The target was proteasome assembly chaperone 3 from Auxenochlorella protothecoides, or possibly one domain of it.

Target sequence: MGDGPESFPVRSRSLKISIQSEPADVFVSRYTDRVLVVISQLASFGTVLSTQREQVLGRGSTFKVDTLLGDRANPMPELCARQLAQSAADAGCDLPLLICLGLRPSAATLAGMRELLDAVAQHNIW

The site was a largely hydrophobic surface of strands with adjoining loops, and the binder was a 114-residue nanobody.

Starting nanobody sequence: QVQLVETGGGLVQPGGSLRLSCTASGFTGPIHLMTWYRQAPGKQRELVAVIILVFDETNYTDSVRGRFTISRDNTKNMVYLQMNSLKPEDTAVYYCNVGFTDSWGQGTQVTVSS

Computed backbone of the complex, before any changes:
């Protein structure tokens, strides 16, 4: 079920991908000044993060990643968010992201993250 | 411009309940996510509850899990926060938000005092 017609100022896309042999629902909604990204596997999402490009004097730009909800002791969600922000920027989208992640333990690993990022690039969801 | 109006706050004893309401207007396009934040005096605003409307999924910060419930009226542009078993540490101004907007309402004060 689509989230709205293409004539709305908000653009959105829903798709289903596979991460570590388990399905994941992906929803991306682009607003004028930000992008909502939801990646959820069968269960509720556990982590909410925001990303924002910031300029570092003399070193170009980087991404500030804030965990708004979830376990901050686990570094994988913040790494995933940073890589998603970079993937969006590489595809020409330099807007702040709000990212809701609900990954199974097998997907919340370096291998699962690699599969997720490959799928994001393959589908060009940005 | 997005406008957010929070209502339902008040003074309540520990263990009591309140139901907060949020009305959003001026938003262009469909609303896919709604949130509640709170800000206690001298603290930064913190995310309390999220509802992802496209998947009807919710989550909460750990300190309120099992006590607070975020919900939406599908026929109205409203979101609610049912707050049960309130504790003094829940005392704060509560704000709702839609999407990522930098626009905030005035919030609604919740005070839990014995």
């Amino acid at each position: 079920m689509g989230d709205g017609p293409e004539s709305f100022p908000v653009r959105s896309r829903s798709l289903k991908i596979s991460i570590q042999s388990e399905p994941a629902d992906v929803f991306v909604s682009r607003y004028t000044d930000r992008v909502l990204v939801v990646i959820s596997q069968l269960a509720s999402f556990g982590t909410v993060l925001s990303t924002q490009r910031e300029q570092v004097l003399g070193r170009g730009s980087t991404f500030k990643v804030d965990t708004l909800l979830g376990d901050r002791a686990n570094p994988m969600p913040e790494l995933c968010a940073r890589q998603l922000a970079q993937s969006a920027a590489d595809a020409g989208c330099d807007l702040p992201l709000l990212i809701c992640l609900g990954l199974r333990p097998s997907a919340a690993t370096l291998a699962g993250m690699r599969e997720l990022l490959d799928a994001v690039a393959q589908h060009n969801i940005w | 411009q997005v406008q957010l109006v929070e209502t339902g706050g008040g003074l309540v004893q520990p263990g009591g309940s309140l139901r907060l309401s949020c009305t959003a207007s001026g938003f262009t396009g469909p609303i896919h996510l709604m949130t509640w934040y709170r800000q206690a005096p001298g603290k930064q605003r913190e995310l309390v509850a999220v509802i992802i409307l496209v998947f009807d999924e919710t989550n909460y910060t750990d300190s309120v899990r099992g006590r607070f419930t975020i919900s939406r009226d599908n026929t109205k542009n409203m979101v609610y926060l049912q707050m049960n078993s309130l504790k003094p540490e829940d005392t704060a101004v509560y704000y709702c938000n839609v999407g990522f907007t930098d626009s905030w309402g005035q919030g609604t004060q919740v005070t839990v005092s014995s």

Numbering runs sequentially along each chain rather than following an antibody scheme. All structures and outcomes here were computed, not measured, so experiments might show different binding effects.

At the start, the nanobody's CDR1 lay against target F27, S29, Y31, L36 and L98. CDR2 covered target D25, F27, V38, S40, F45 and C100, while CDR3 reached target R34 and L98. The nanobody's framework residue L47 rested on target V48, L68 and L69. All mutations below were in the nanobody.

## Trial 1: P30F, V54D, N59I

P30F, V54D and N59I together made the modelled interaction much weaker than in the starting design, leaving no reliable pose. In CDR2, V54D put a charge where valine had touched target F27, and N59I removed a side chain able to hydrogen-bond to the backbone of target F45. P30 in CDR1 had only grazed the target. No single mutation could be blamed.

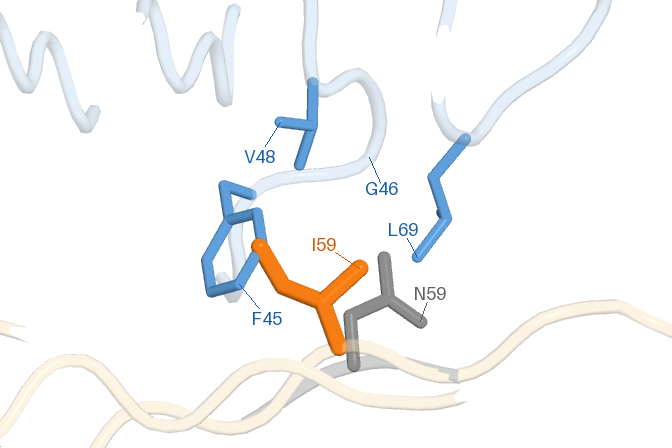
N59I near target F45, G46, V48 and L69, with the variant laid onto the earlier pose, the old side chain gray, the new one orange and target residues blue. Each close-up shows one of several predicted models, with close polar atoms joined by dashes; the text follows the consensus of the predictions, so the two can differ.

## Trial 2: G29E, I52Q, E57Q

With G29E, I52Q and E57Q, the modelled interaction grew stronger, and this became the running best. E29 reached target V10 and Y31, where glycine had made no steady contact. Q52 stayed against target V38 and F45 but left C100. Q57 kept the hydrogen bond to target S40 and added bonds to the backbone of L42 and A43, plausibly because an amide can donate to carbonyls and a carboxylate cannot. The gain belonged to the set as a whole.

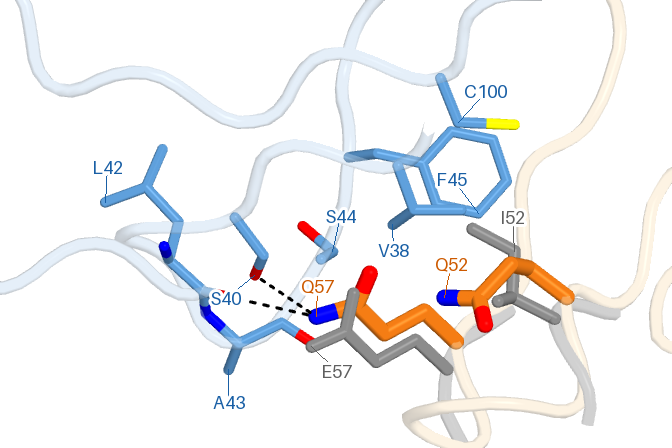
E57Q and I52Q with target V38, S40, L42, A43, S44, F45 and C100.

## Trial 3: T28W, F55M, N59D

Combining T28W, F55M and N59D weakened the modelled interaction sharply. No dependable pose emerged. Nanobody F55 had spread across target D25, F27, V38 and S40, and N59 had bonded to the backbone of target F45 and G46, so either change could have mattered. T28 had been peripheral, just brushing target E6.

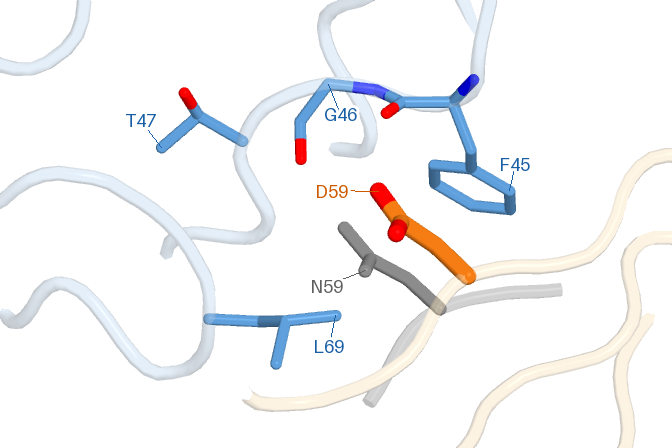
N59D beside target F45, G46, T47 and L69.

## Trial 4: N59D

N59D alone gave a weaker modelled interaction. Aspartate still lay against target F45 and L69, but the hydrogen bonds to the F45 and G46 backbone disappeared, as did those from nanobody H32 to the target Y31 backbone and Q57 to the A43 backbone. Since the two side chains are similar in size, the lost donor or added charge was the likely cause.

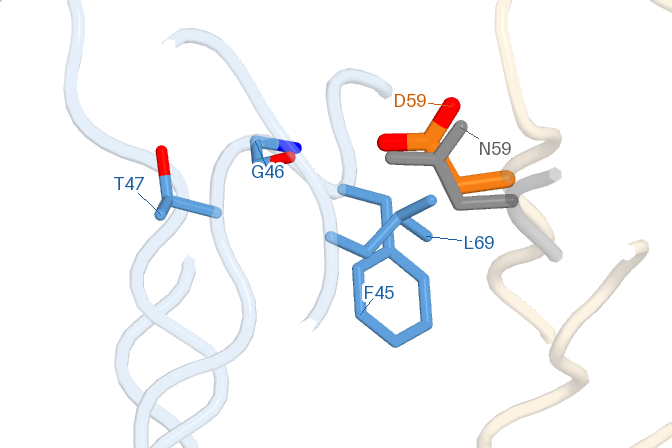
N59D with target F45, G46, T47 and L69.

## Trial 5: Q57T

Q57T left the modelled interaction essentially unchanged, and the running best stood. The shorter threonine still touched target A43 and F45 but gave up the hydrogen bonds to S40, L42 and A43. Those bonds therefore appeared dispensable, which cautioned against crediting them for the gain in trial 2.

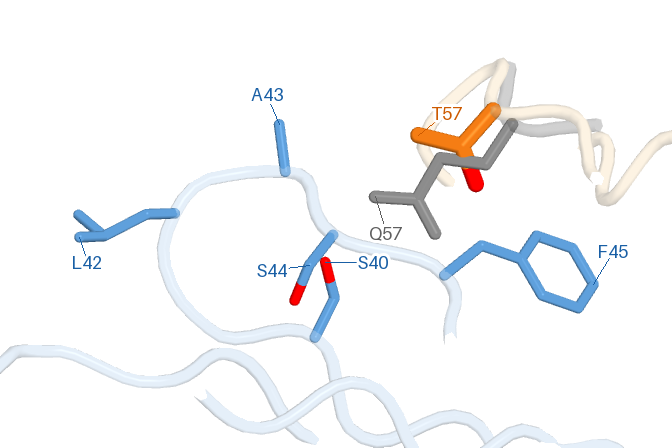
Q57T near target S40, L42, A43, S44 and F45.

## Trial 6: V54Y, F55L, T58D

After V54Y, F55L and T58D, the modelled interaction was about as strong as before, and none was carried forward. L55 retained contact only with target D25, while Y54 stayed on target F27 and extended to S14. Position 58 remained marginal, and nanobody L47 gained contact with target V48. The added contacts may have offset those lost with the phenylalanine.

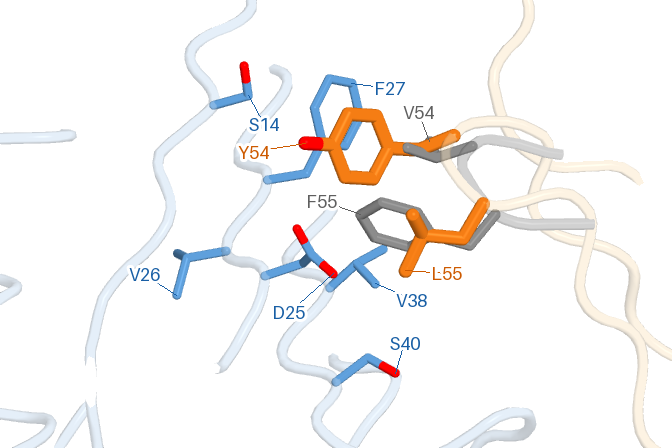
F55L and V54Y with target S14, D25, V26, F27, V38 and S40.

## Trial 7: I31V

The modelled interaction held steady with I31V, which was not kept. This CDR1 isoleucine had only skimmed target Y31, and valine made no lasting contact, so there was probably little to lose. Nanobody N59 also slipped off target L69, at no evident cost.

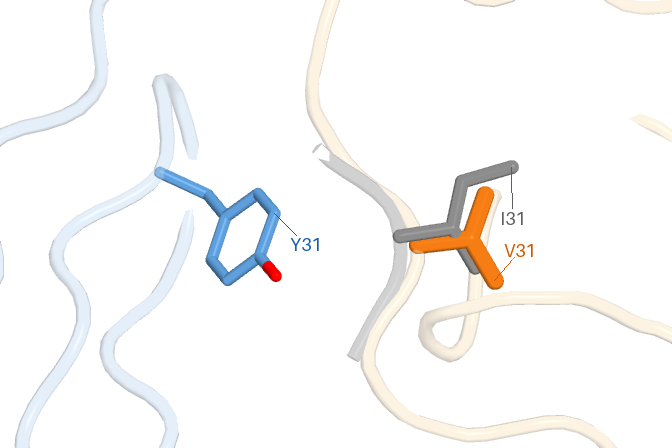
Nanobody I31V next to target Y31.

## Trial 8: L33I, F55Y

L33I and F55Y produced a far weaker modelled interaction, with no trustworthy pose. L33 in CDR1 had nestled against target L36 and L98, where moving the side chain's branch point might have spoiled the fit. F55Y added a hydroxyl that may have found no room near target F27 and V38. Their effects could not be separated.

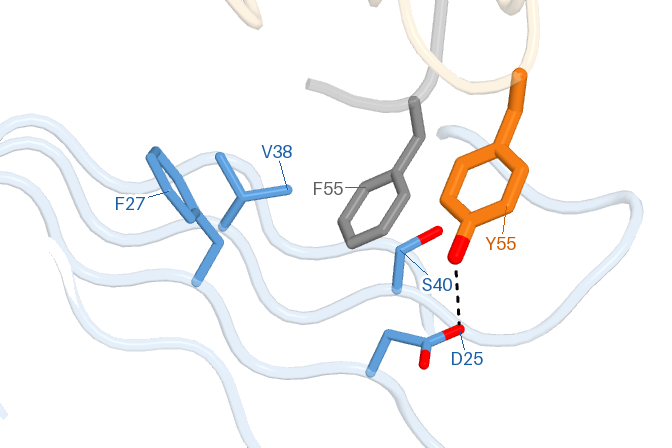
F55Y with target D25, F27, V38 and S40.

## Trial 9: V54P

On its own, V54P greatly weakened the modelled interaction. Valine had touched only target F27, yet the variant could not be placed reliably. Since tyrosine had been tolerated here in trial 6, proline's constrained backbone and missing NH probably disturbed the CDR2 loop.

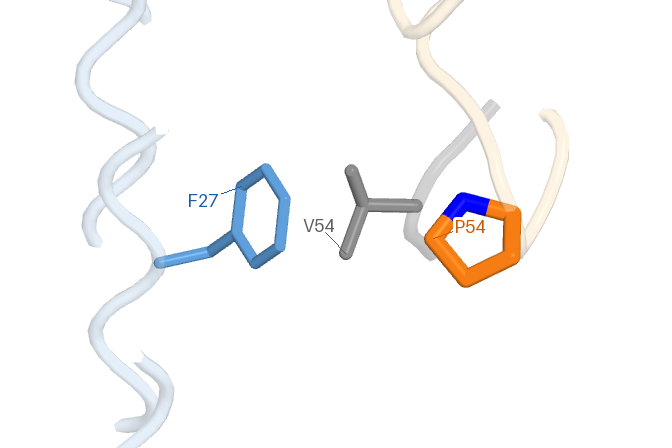
V54P beside target F27, with the variant laid onto the earlier pose.

## Trial 10: E29A, F55Q, F100L

E29A, F55Q and F100L left the modelled interaction much weaker and the pose uncertain. All three CDRs changed at once. Alanine shortened the side chain that had reached target V10 and Y31, glutamine put a polar group by target F27 and V38, and leucine replaced the ring lying against target Y31, R34 and L98. Any of these could have contributed.

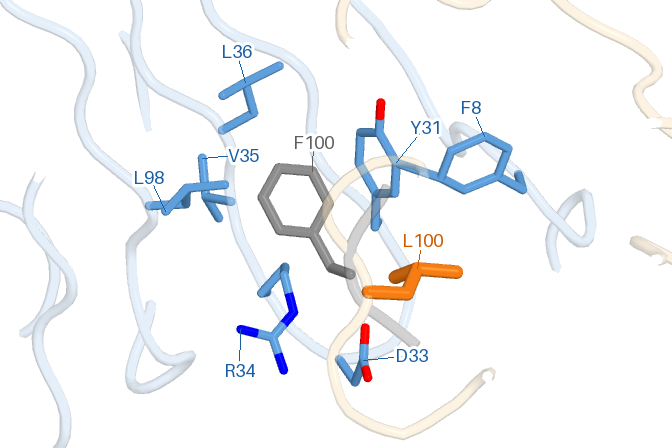
F100L with target F8, Y31, D33, R34, V35, L36 and L98.

## Trial 11: F55I

A much weaker modelled interaction followed from F55I alone. No credible pose survived the loss of the ring that had covered target D25, F27, V38 and S40. Hydrophobicity was evidently not enough. Leucine had been tolerated alongside V54Y and T58D, so isoleucine's branching close to the backbone, or the absence of those accompanying mutations, may have made the difference.

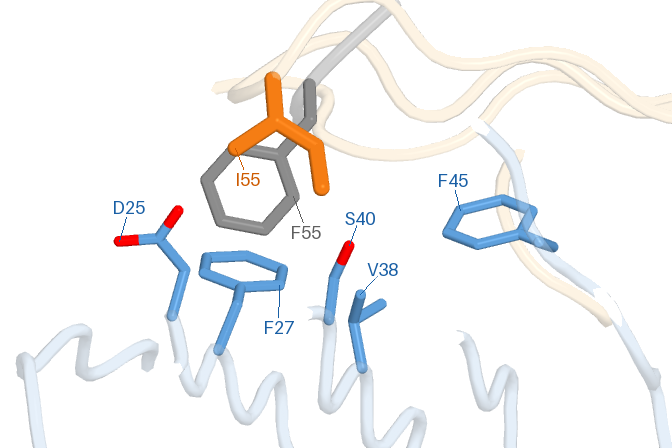
F55I near target D25, F27, V38, S40 and F45.

## Trial 12: F100I

F100I strengthened the modelled interaction and joined the running best. In CDR3, isoleucine kept contact with target Y31 but lost the contacts with R34 and L98, including a backbone hydrogen bond to R34. Elsewhere, nanobody L47 gained contact with target V48, and H32 lost its backbone bond to target Y31. These changes did not readily explain the improvement.

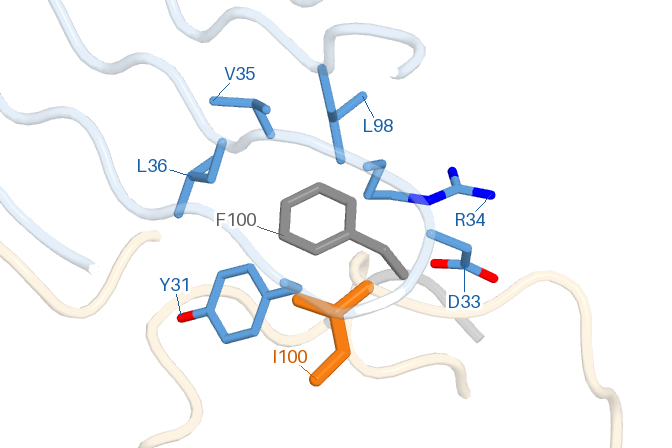
F100I with target Y31, D33, R34, V35, L36 and L98.

## Trial 13: E29M, Q52S, F55M

With E29M, Q52S and F55M, the modelled interaction became far weaker. No pose was convincing. Serine was probably too short to replace Q52 against target V38 and F45, and a flexible methionine displaced the F55 ring from target D25, V38 and S40. E29 had been touching target Y31. F55M had also featured in trial 3 but was never tested alone.

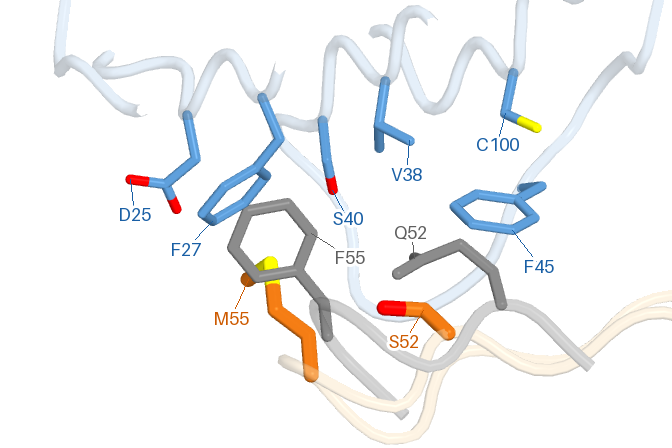
F55M and Q52S with target D25, F27, V38, S40, F45 and C100.

## Trial 14: Q52D, I100M

Pairing Q52D with I100M weakened the modelled interaction severely, and the pose was no longer dependable. Aspartate brought a charge to hydrophobic target V38 and F45, where isoleucine and glutamine had both been accommodated. That was a plausible cause, though replacing the isoleucine against target Y31 could also have hurt.

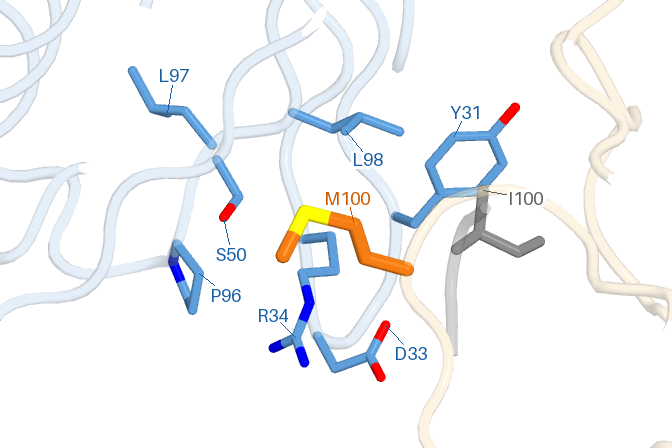
I100M near target Y31, D33, R34, S50, P96, L97 and L98.

## Trial 15: V54R, Q57E, N59V

V54R, Q57E and N59V made for a much weaker modelled interaction without a well-defined pose. Arginine placed a long, charged side chain by target F27, and valine could not reproduce the hydrogen bond from N59 to the target F45 backbone. Q57E restored the starting residue, which had been compatible with a pose, so the other two mutations were the likelier causes.

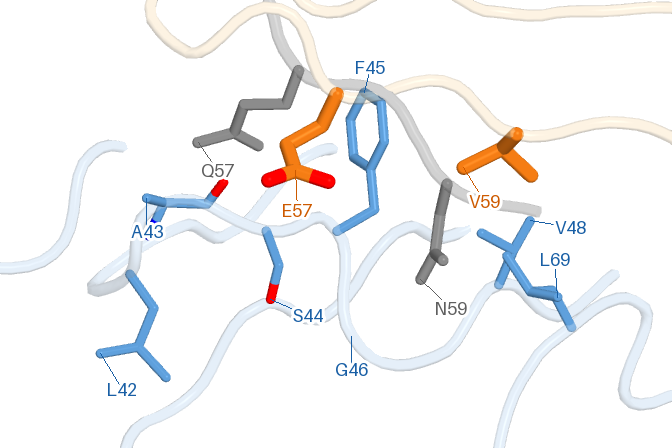
Q57E and N59V with target L42, A43, S44, F45, G46, V48 and L69.

## Trial 16: V50W, V54I

The modelled interaction weakened greatly with V50W and V54I. Both CDR2 residues gained contacts: W50 added target L69 to F45, and I54 added target L36 and V38 to F27. However, the pose shifted, pulling nanobody L33 off target L36 and L98, and L47 off target V48. The bulky tryptophan may have acted as a wedge, although it was not tested separately.

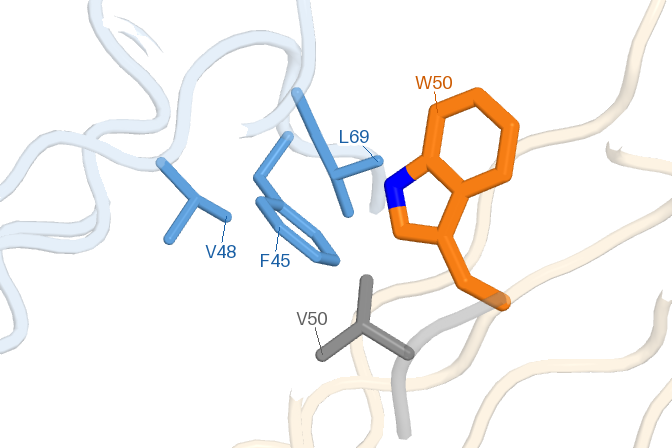
V50W beside target F45, V48 and L69.

## Trial 17: G99N, T101R

G99N and T101R yielded a stronger modelled interaction and entered the running best. Both CDR3 positions had previously only grazed the target. R101 formed a salt bridge with target D33, despite lying near the like-charged R34, and N99 and I100 made backbone hydrogen bonds to target R34. Nanobody L33 traded target L36 for C100, while P30 lost a backbone bond to target Y31 and L47 left V48. The new polar contacts plausibly outweighed the losses, but neither mutation was isolated.

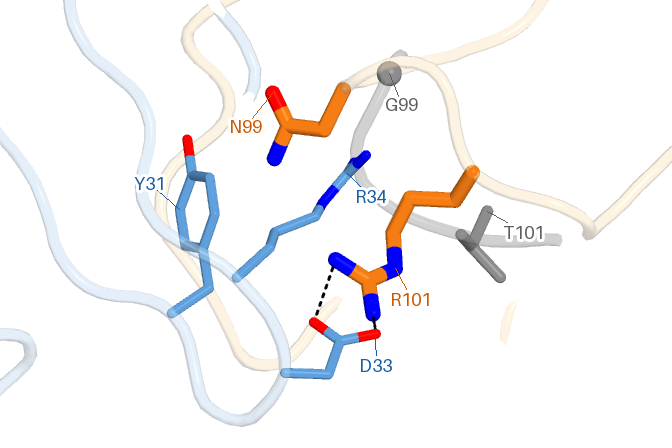
T101R and G99N with target Y31, D33 and R34, with the old binder laid onto the new pose.

## Trial 18: N59W

N59W made the modelled interaction far weaker. Tryptophan still touched target F45 and L69, but the hydrogen bond to the G46 backbone was gone and nanobody L47 left target L68. Nanobody Q57 and N99 gained contacts with target S44 and Y31 respectively, without making up the loss. As with N59D, contact alone seemed a poor substitute for asparagine's backbone bonding.

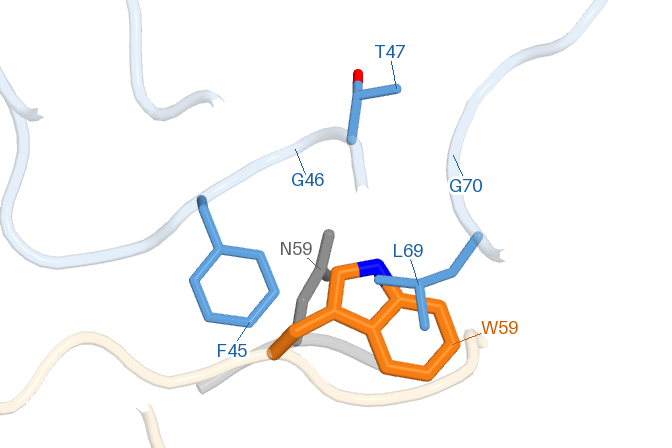
N59W with target F45, G46, T47, L69 and G70.

## The final design

The best design overall came from trial 17 and carried G29E, I52Q, E57Q, G99N, F100I and T101R. Its modelled interaction was far stronger than the starting design's, and its interface was predicted with confidence.

Final nanobody sequence: QVQLVETGGGLVQPGGSLRLSCTASGFTEPIHLMTWYRQAPGKQRELVAVIQLVFDQTNYTDSVRGRFTISRDNTKNMVYLQMNSLKPEDTAVYYCNVNIRDSWGQGTQVTVSS

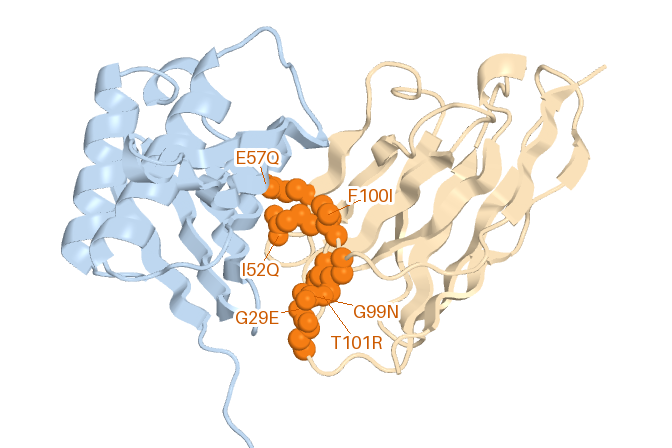
The whole final complex, with the target pale blue, the nanobody pale orange and side chains that differ from the start shown as orange spheres.

## What the target wanted

The predictions favored a closely fitted CDR2 across target F27, V38 and F45. The clearest preferences were phenylalanine at nanobody position 55 and asparagine at 59, a small neutral amide bonding to the target backbone around F45 and G46. Valine at 50 and 54 and glutamine at 52 completed this patch, while position 57 accepted glutamine or threonine. Hydrophobic L33 and L47 of the nanobody covered target L98 and the L68–L69 area respectively, with H32 bonding to target Y31 and E29 lying against it.

In CDR3, the predictions favored isoleucine over phenylalanine at 100, along with the pairing of N99 and R101, which offered backbone bonding to target R34 and a positive charge to target D33.

The mutations to avoid were proline at 54, isoleucine at 55, and aspartate or tryptophan at 59, each of which weakened the modelled interaction alone. Tryptophan at 50, charges at 52 or 54, and methionine, glutamine or tyrosine at 55 were also suspect, though they were tested only in combinations.